Client: What is the target, and where does the binder sit on it?

Consultant: It is a bacterial anti-sigma factor antagonist. The binder, a nanobody, sits against a helical surface and the adjoining loops toward the target's C-terminus. All structures and binding outcomes here come from computational prediction, with nothing measured in an assay.

Client: These are the sequences, with the nanobody numbered straight along its chain and not by an antibody scheme.

Target: MEVKSFVEEKTLIVAPSGKLDTFNAPKFGLELARLLEDKPESCLLDLSGVSFLSSSGLQVLLAGAKTSKKEGIQYRVFGMEEMVKDVFFLSGFDNFIESFETKQEALA

Starting nanobody: QVQLVESGGGLVRTGGSLRLSCAASGSDLSDYNMKWYRQAPGLQREWIATIFPSGRPQYASSVEGRFTGSRENEETVYLYLNNLEPEDTAVYYCEVYIEDEDEFYWGQGTQVTVSS

What does the site offer?

Consultant: The target presents hydrophobic F89, L90, F96 and F100 among charged and polar residues, including K85, D94, N95, E98, S99 and E101. The nanobody meets them with all three CDRs and some framework. We compare each mutant with the incumbent, the best design so far.

Client: What does Y97F do in the nanobody's CDR3?

Consultant: Predicted binding is about the same. Either ring rests against the target's N95 and F96, so the hydroxyl seems dispensable. The nanobody's K35 gains a hydrogen bond to the target's F89 backbone, without evident benefit. The starting design remains the incumbent.

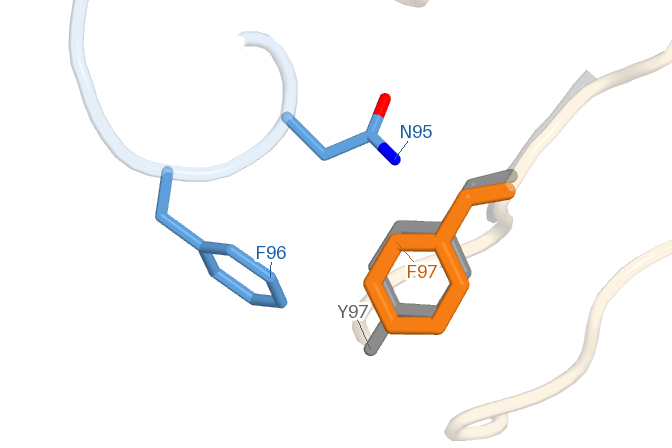
Y97F beside the target's N95 and F96, with the old side chain gray, the new one orange and target residues blue. Dashes in these pictures mark polar contacts in a single prediction; the text follows the consensus of the predictions, so the two can differ.

Client: And Y59H, in CDR2?

Consultant: Again, predicted binding hardly moves. This position hydrogen-bonds to the target's K85 through its backbone, which histidine does just as well. The nanobody's K35 trades its snug contact with the target's D94 for a hydrogen bond to N95. Y59 stays.

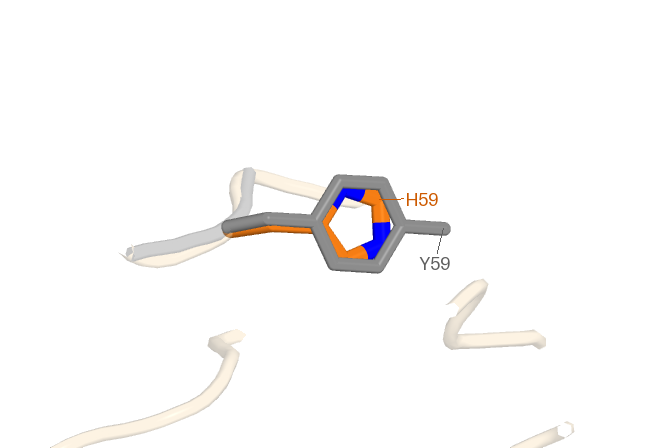
Y59H, with no target residue near enough to be drawn.

Client: How about its neighbor, Q58N?

Consultant: Predicted binding is far weaker. Q58 lies against the target's F89, S99 and E101 and hydrogen-bonds to the last two, whereas the mutant cannot be placed reliably. Asparagine has the same amide on a chain one carbon shorter, so reach probably matters.

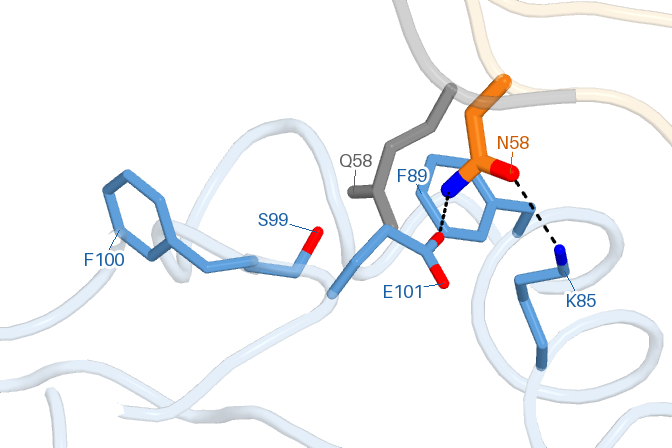
Q58N with the target's K85, F89, S99, F100 and E101.

Client: What happens with F52Y, also in CDR2?

Consultant: It gives stronger predicted binding. F52 leans on the target's F89, while tyrosine lies against E98 and hydrogen-bonds to the S99 backbone. The added hydroxyl plausibly anchors the ring to that loop. Elsewhere, the nanobody's K35 gains a hydrogen bond to the target's N95, and framework W47 loses touch with L90. This mutant becomes the incumbent.

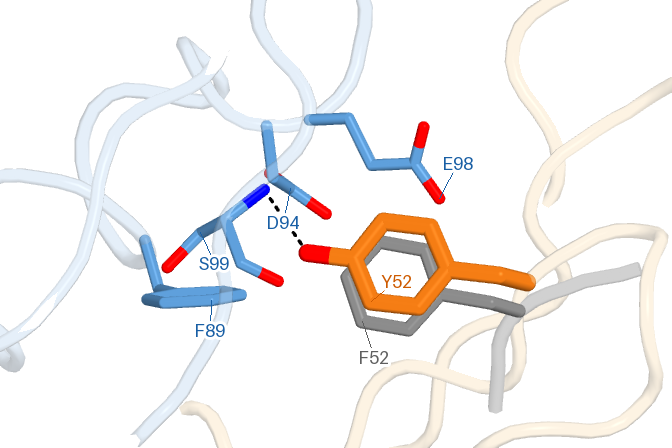
F52Y with the target's F89, D94, E98 and S99.

Client: From there, what about Y52Q?

Consultant: The prediction is for much weaker binding, and no dependable arrangement emerges to replace tyrosine's contacts with the target's E98 and S99. Glutamine can form hydrogen bonds too, so polarity alone appears insufficient without the broad, rigid ring.

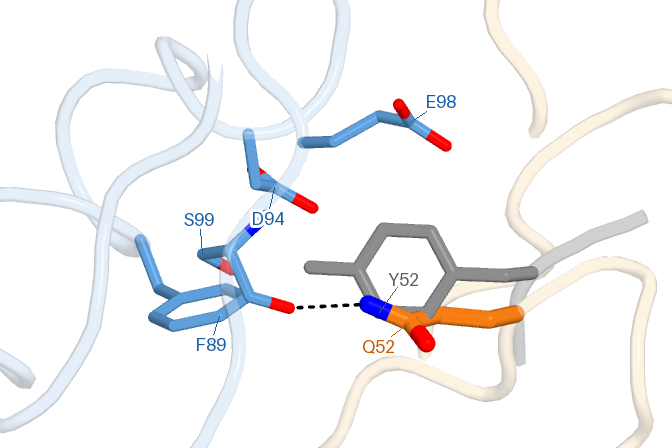
Y52Q with the target's F89, D94, E98 and S99.

Client: Does Q58W change things?

Consultant: Predicted binding becomes far weaker, and the nanobody's placement is uncertain. Tryptophan is bulky and lacks the amide that glutamine offers to the target's S99 and E101. Together with Q58N, this suggests a spot that demands both the length and the polar tip.

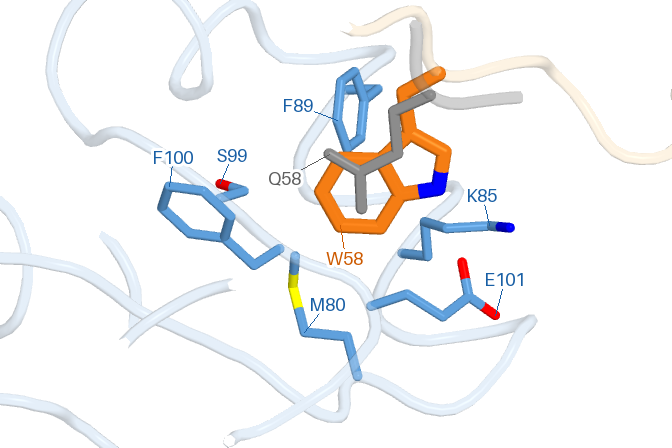
Q58W with the target's M80, K85, F89, S99, F100 and E101.

Client: What about R56W, in CDR2?

Consultant: Much weaker binding is predicted. In the incumbent, R56 forms a salt bridge with the target's E98, hydrogen-bonds to the S99 backbone and lies along F100. The mutant has no trustworthy modelled position. Tryptophan offers a flat surface but no positive charge, which may be part of the trouble.

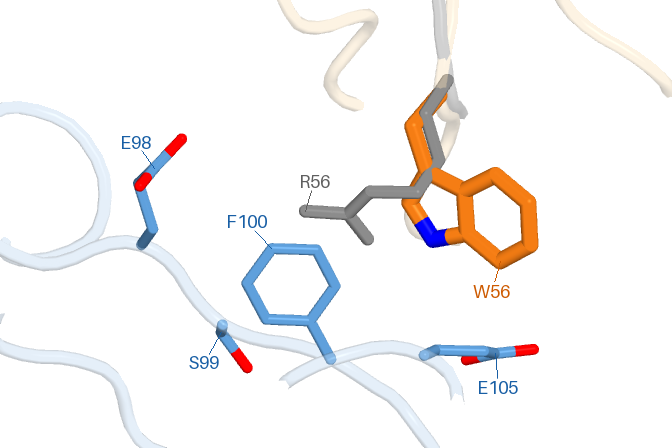
R56W with the target's E98, S99, F100 and E105.

Client: And R56G?

Consultant: Here too, predicted binding is far weaker, with no reliable placement. Glycine removes the side chain that engages the target's E98, S99 and F100, and may loosen CDR2. Excess bulk therefore seems unlikely to be the whole story at this position.

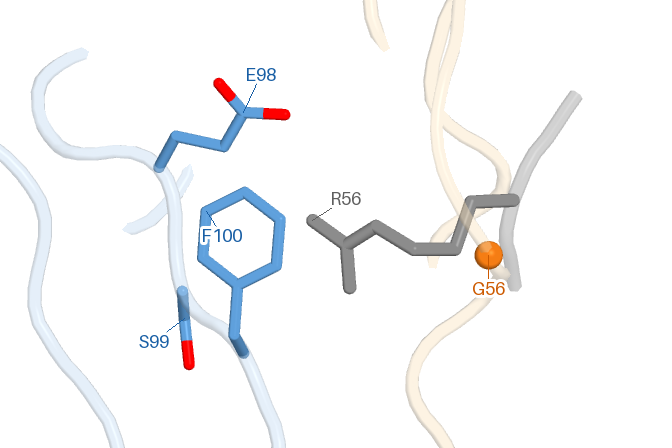
R56G laid onto the incumbent's pose, with the target's E98, S99 and F100.

Client: Over in CDR1, what does N33H do?

Consultant: It makes predicted binding much weaker. N33 hydrogen-bonds to the backbone of the target's D94, while the histidine mutant finds no convincing fit. A ring may be awkward where the compact amide approaches the backbone so closely.

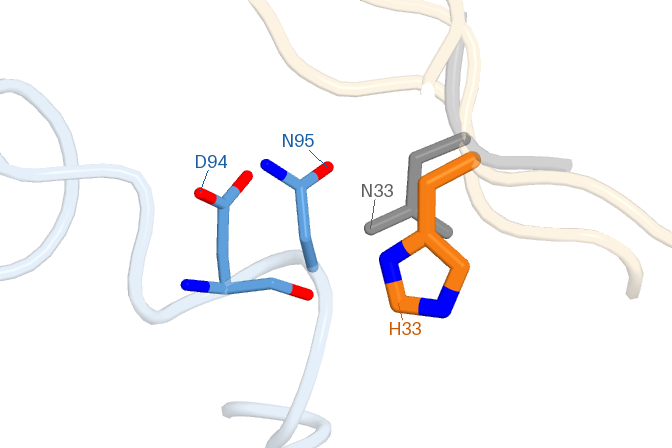
N33H with the target's D94 and N95.

Client: How does N33S compare with the incumbent?

Consultant: Its predicted binding is far weaker, although serine keeps the hydrogen bond to the target's D94 backbone. The nanobody's T50 gains contact with D94, but Q58 no longer nestles against E101, Y59 loses its bond to K85, and framework S61 leaves E82. The shorter side chain may shift the whole nanobody, though the local contacts don't explain so large a drop.

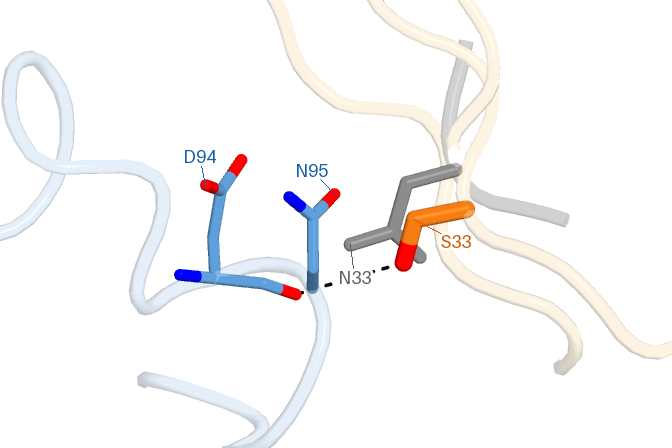
N33S with the target's D94 and N95.

Client: What is the outcome for R56Y?

Consultant: Far weaker predicted binding. Tyrosine still touches the target's F100, lies against E105, and hydrogen-bonds to E105 and the E101 backbone. However, the E98 salt bridge and the bond to the S99 backbone disappear, and the nanobody's Q58 fits less closely against E101. The new contacts apparently cannot replace the old.

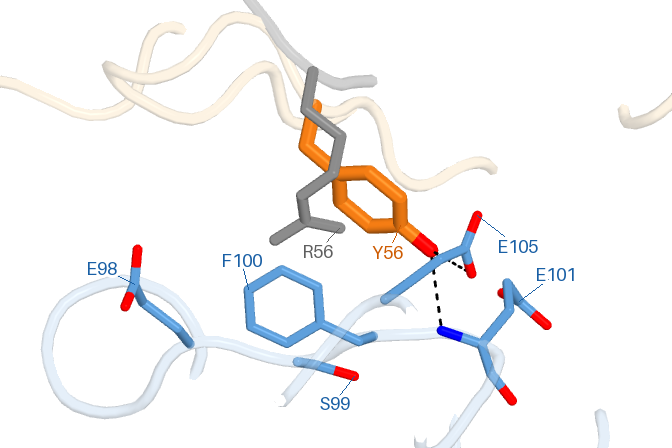
R56Y with the target's E98, S99, F100, E101 and E105.

Client: Back in CDR3, what about Y97K?

Consultant: Predicted binding is weaker. Lysine still lies against the target's N95 and F96, while the nanobody's K35 switches a hydrogen bond from N95 to the F89 backbone. Since phenylalanine is tolerated here, a ring probably suits this patch better than a flexible, charged chain.

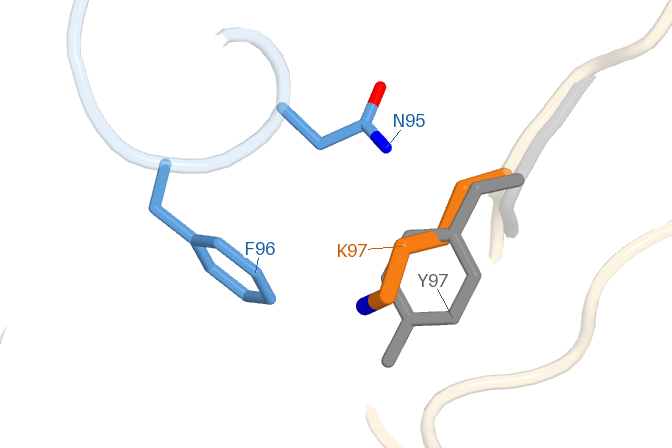
Y97K with the target's N95 and F96.

Client: And N33Y?

Consultant: Binding is predicted to be much weaker, with no credible docking arrangement. Tyrosine is far larger than the asparagine that bonds to the target's D94 backbone. With histidine and serine also unfavorable, the position seems to need asparagine's particular size and shape.

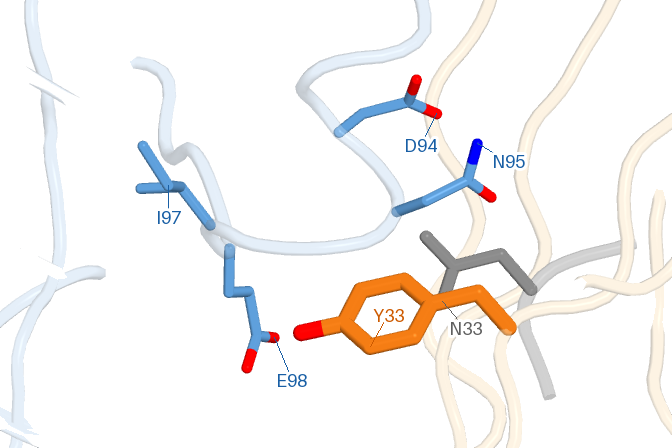
N33Y with the target's D94, N95, I97 and E98.

Client: What comes of Y52I?

Consultant: The result is far weaker predicted binding, and the complex cannot be modelled with confidence. Isoleucine is branched and has neither tyrosine's flat face for the target's E98 nor its hydroxyl for the S99 backbone. Hydrophobicity alone appears no more adequate than polarity alone.

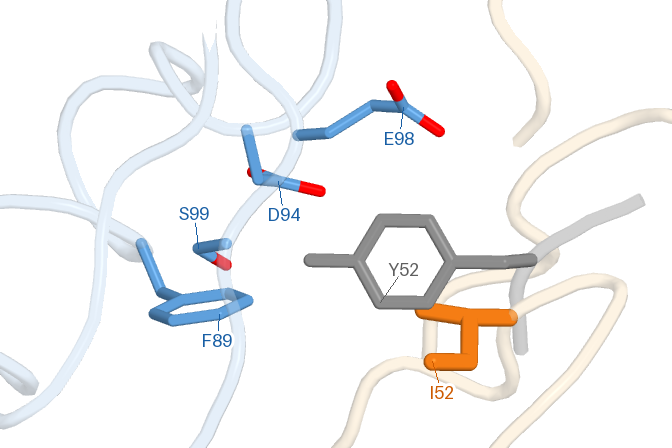
Y52I with the target's F89, D94, E98 and S99.

Client: What about T50V, in CDR2?

Consultant: Predicted binding is stronger. T50 touches the target's F89 and hydrogen-bonds to D94, and valine keeps only the F89 contact. Replacing a hydroxyl with a methyl preserves the shape and probably suits the aromatic neighbor better. The nanobody's K35 also moves a hydrogen bond from N95 to the F89 backbone, but it does so in Y97K too, so that is a doubtful explanation. This mutant is the new incumbent.

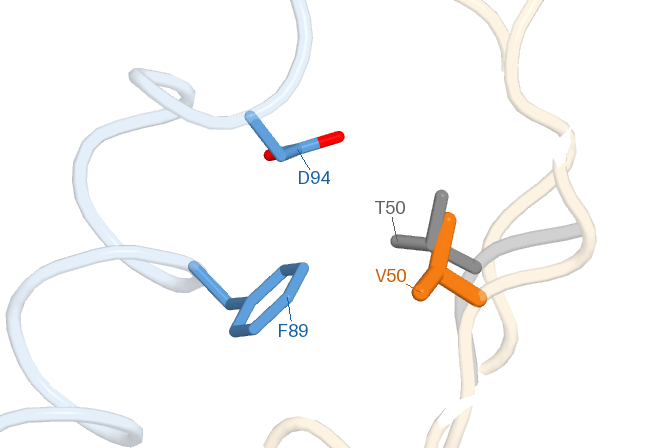
T50V with the target's F89 and D94.

Client: On that background, what does R56K do?

Consultant: It leaves predicted binding far weaker, despite keeping the charge. Lysine pairs with the target's E105, abandoning E98, S99 and F100. The nanobody's Y52 switches from the S99 backbone to its side chain, and Q58 loses its close fit against S99 and its bond to E101. Arginine's flat guanidinium group seems to combine charge, hydrogen bonding and surface contact as none of these substitutes can.

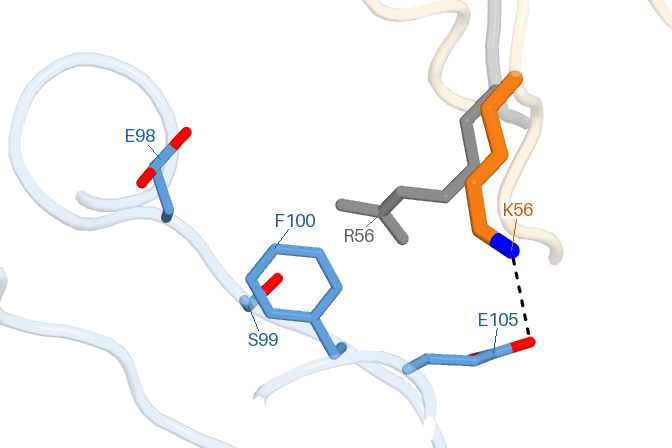
R56K with the target's E98, S99, F100 and E105.

Client: Which design is best overall?

Consultant: The one carrying F52Y+T50V. Its predicted binding is far stronger than the starting design's, and its interface is modelled confidently.

Final nanobody: QVQLVESGGGLVRTGGSLRLSCAASGSDLSDYNMKWYRQAPGLQREWIAVIYPSGRPQYASSVEGRFTGSRENEETVYLYLNNLEPEDTAVYYCEVYIEDEDEFYWGQGTQVTVSS

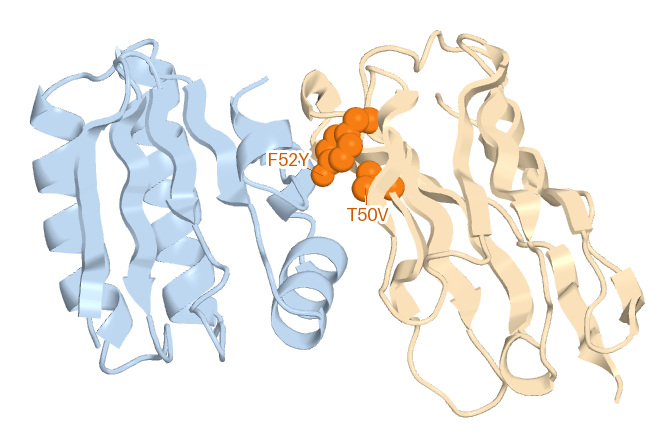
The whole final complex, with the target pale blue, the nanobody pale orange and the side chains that differ from the start as orange spheres.

Client: So what does this target want from a binder?

Consultant: The predictions favor a closely matched CDR2 along the target's loop from E98 to E101: tyrosine at 52 for its ring and hydroxyl, arginine at 56 for E98, S99 and F100, and glutamine at 58 to reach S99 and E101. They also favor a small hydrophobic valine at 50 against the target's F89, asparagine at 33 beside D94, and an aromatic ring at 97 against N95 and F96.

The nanobody's K35 forms a salt bridge with D94, and its Y37 and W47 cover the area around F89 and L90, though no mutant tests those three. Position 59 contributes through its backbone and tolerates histidine.

The predictions argue against nonaromatic residues at 52, lysine at 97, and both larger and smaller replacements at 33 and 58. Even conservative swaps such as Q58N and R56K are costly in the models, so matching charge or functional group without matching shape is the thing to avoid.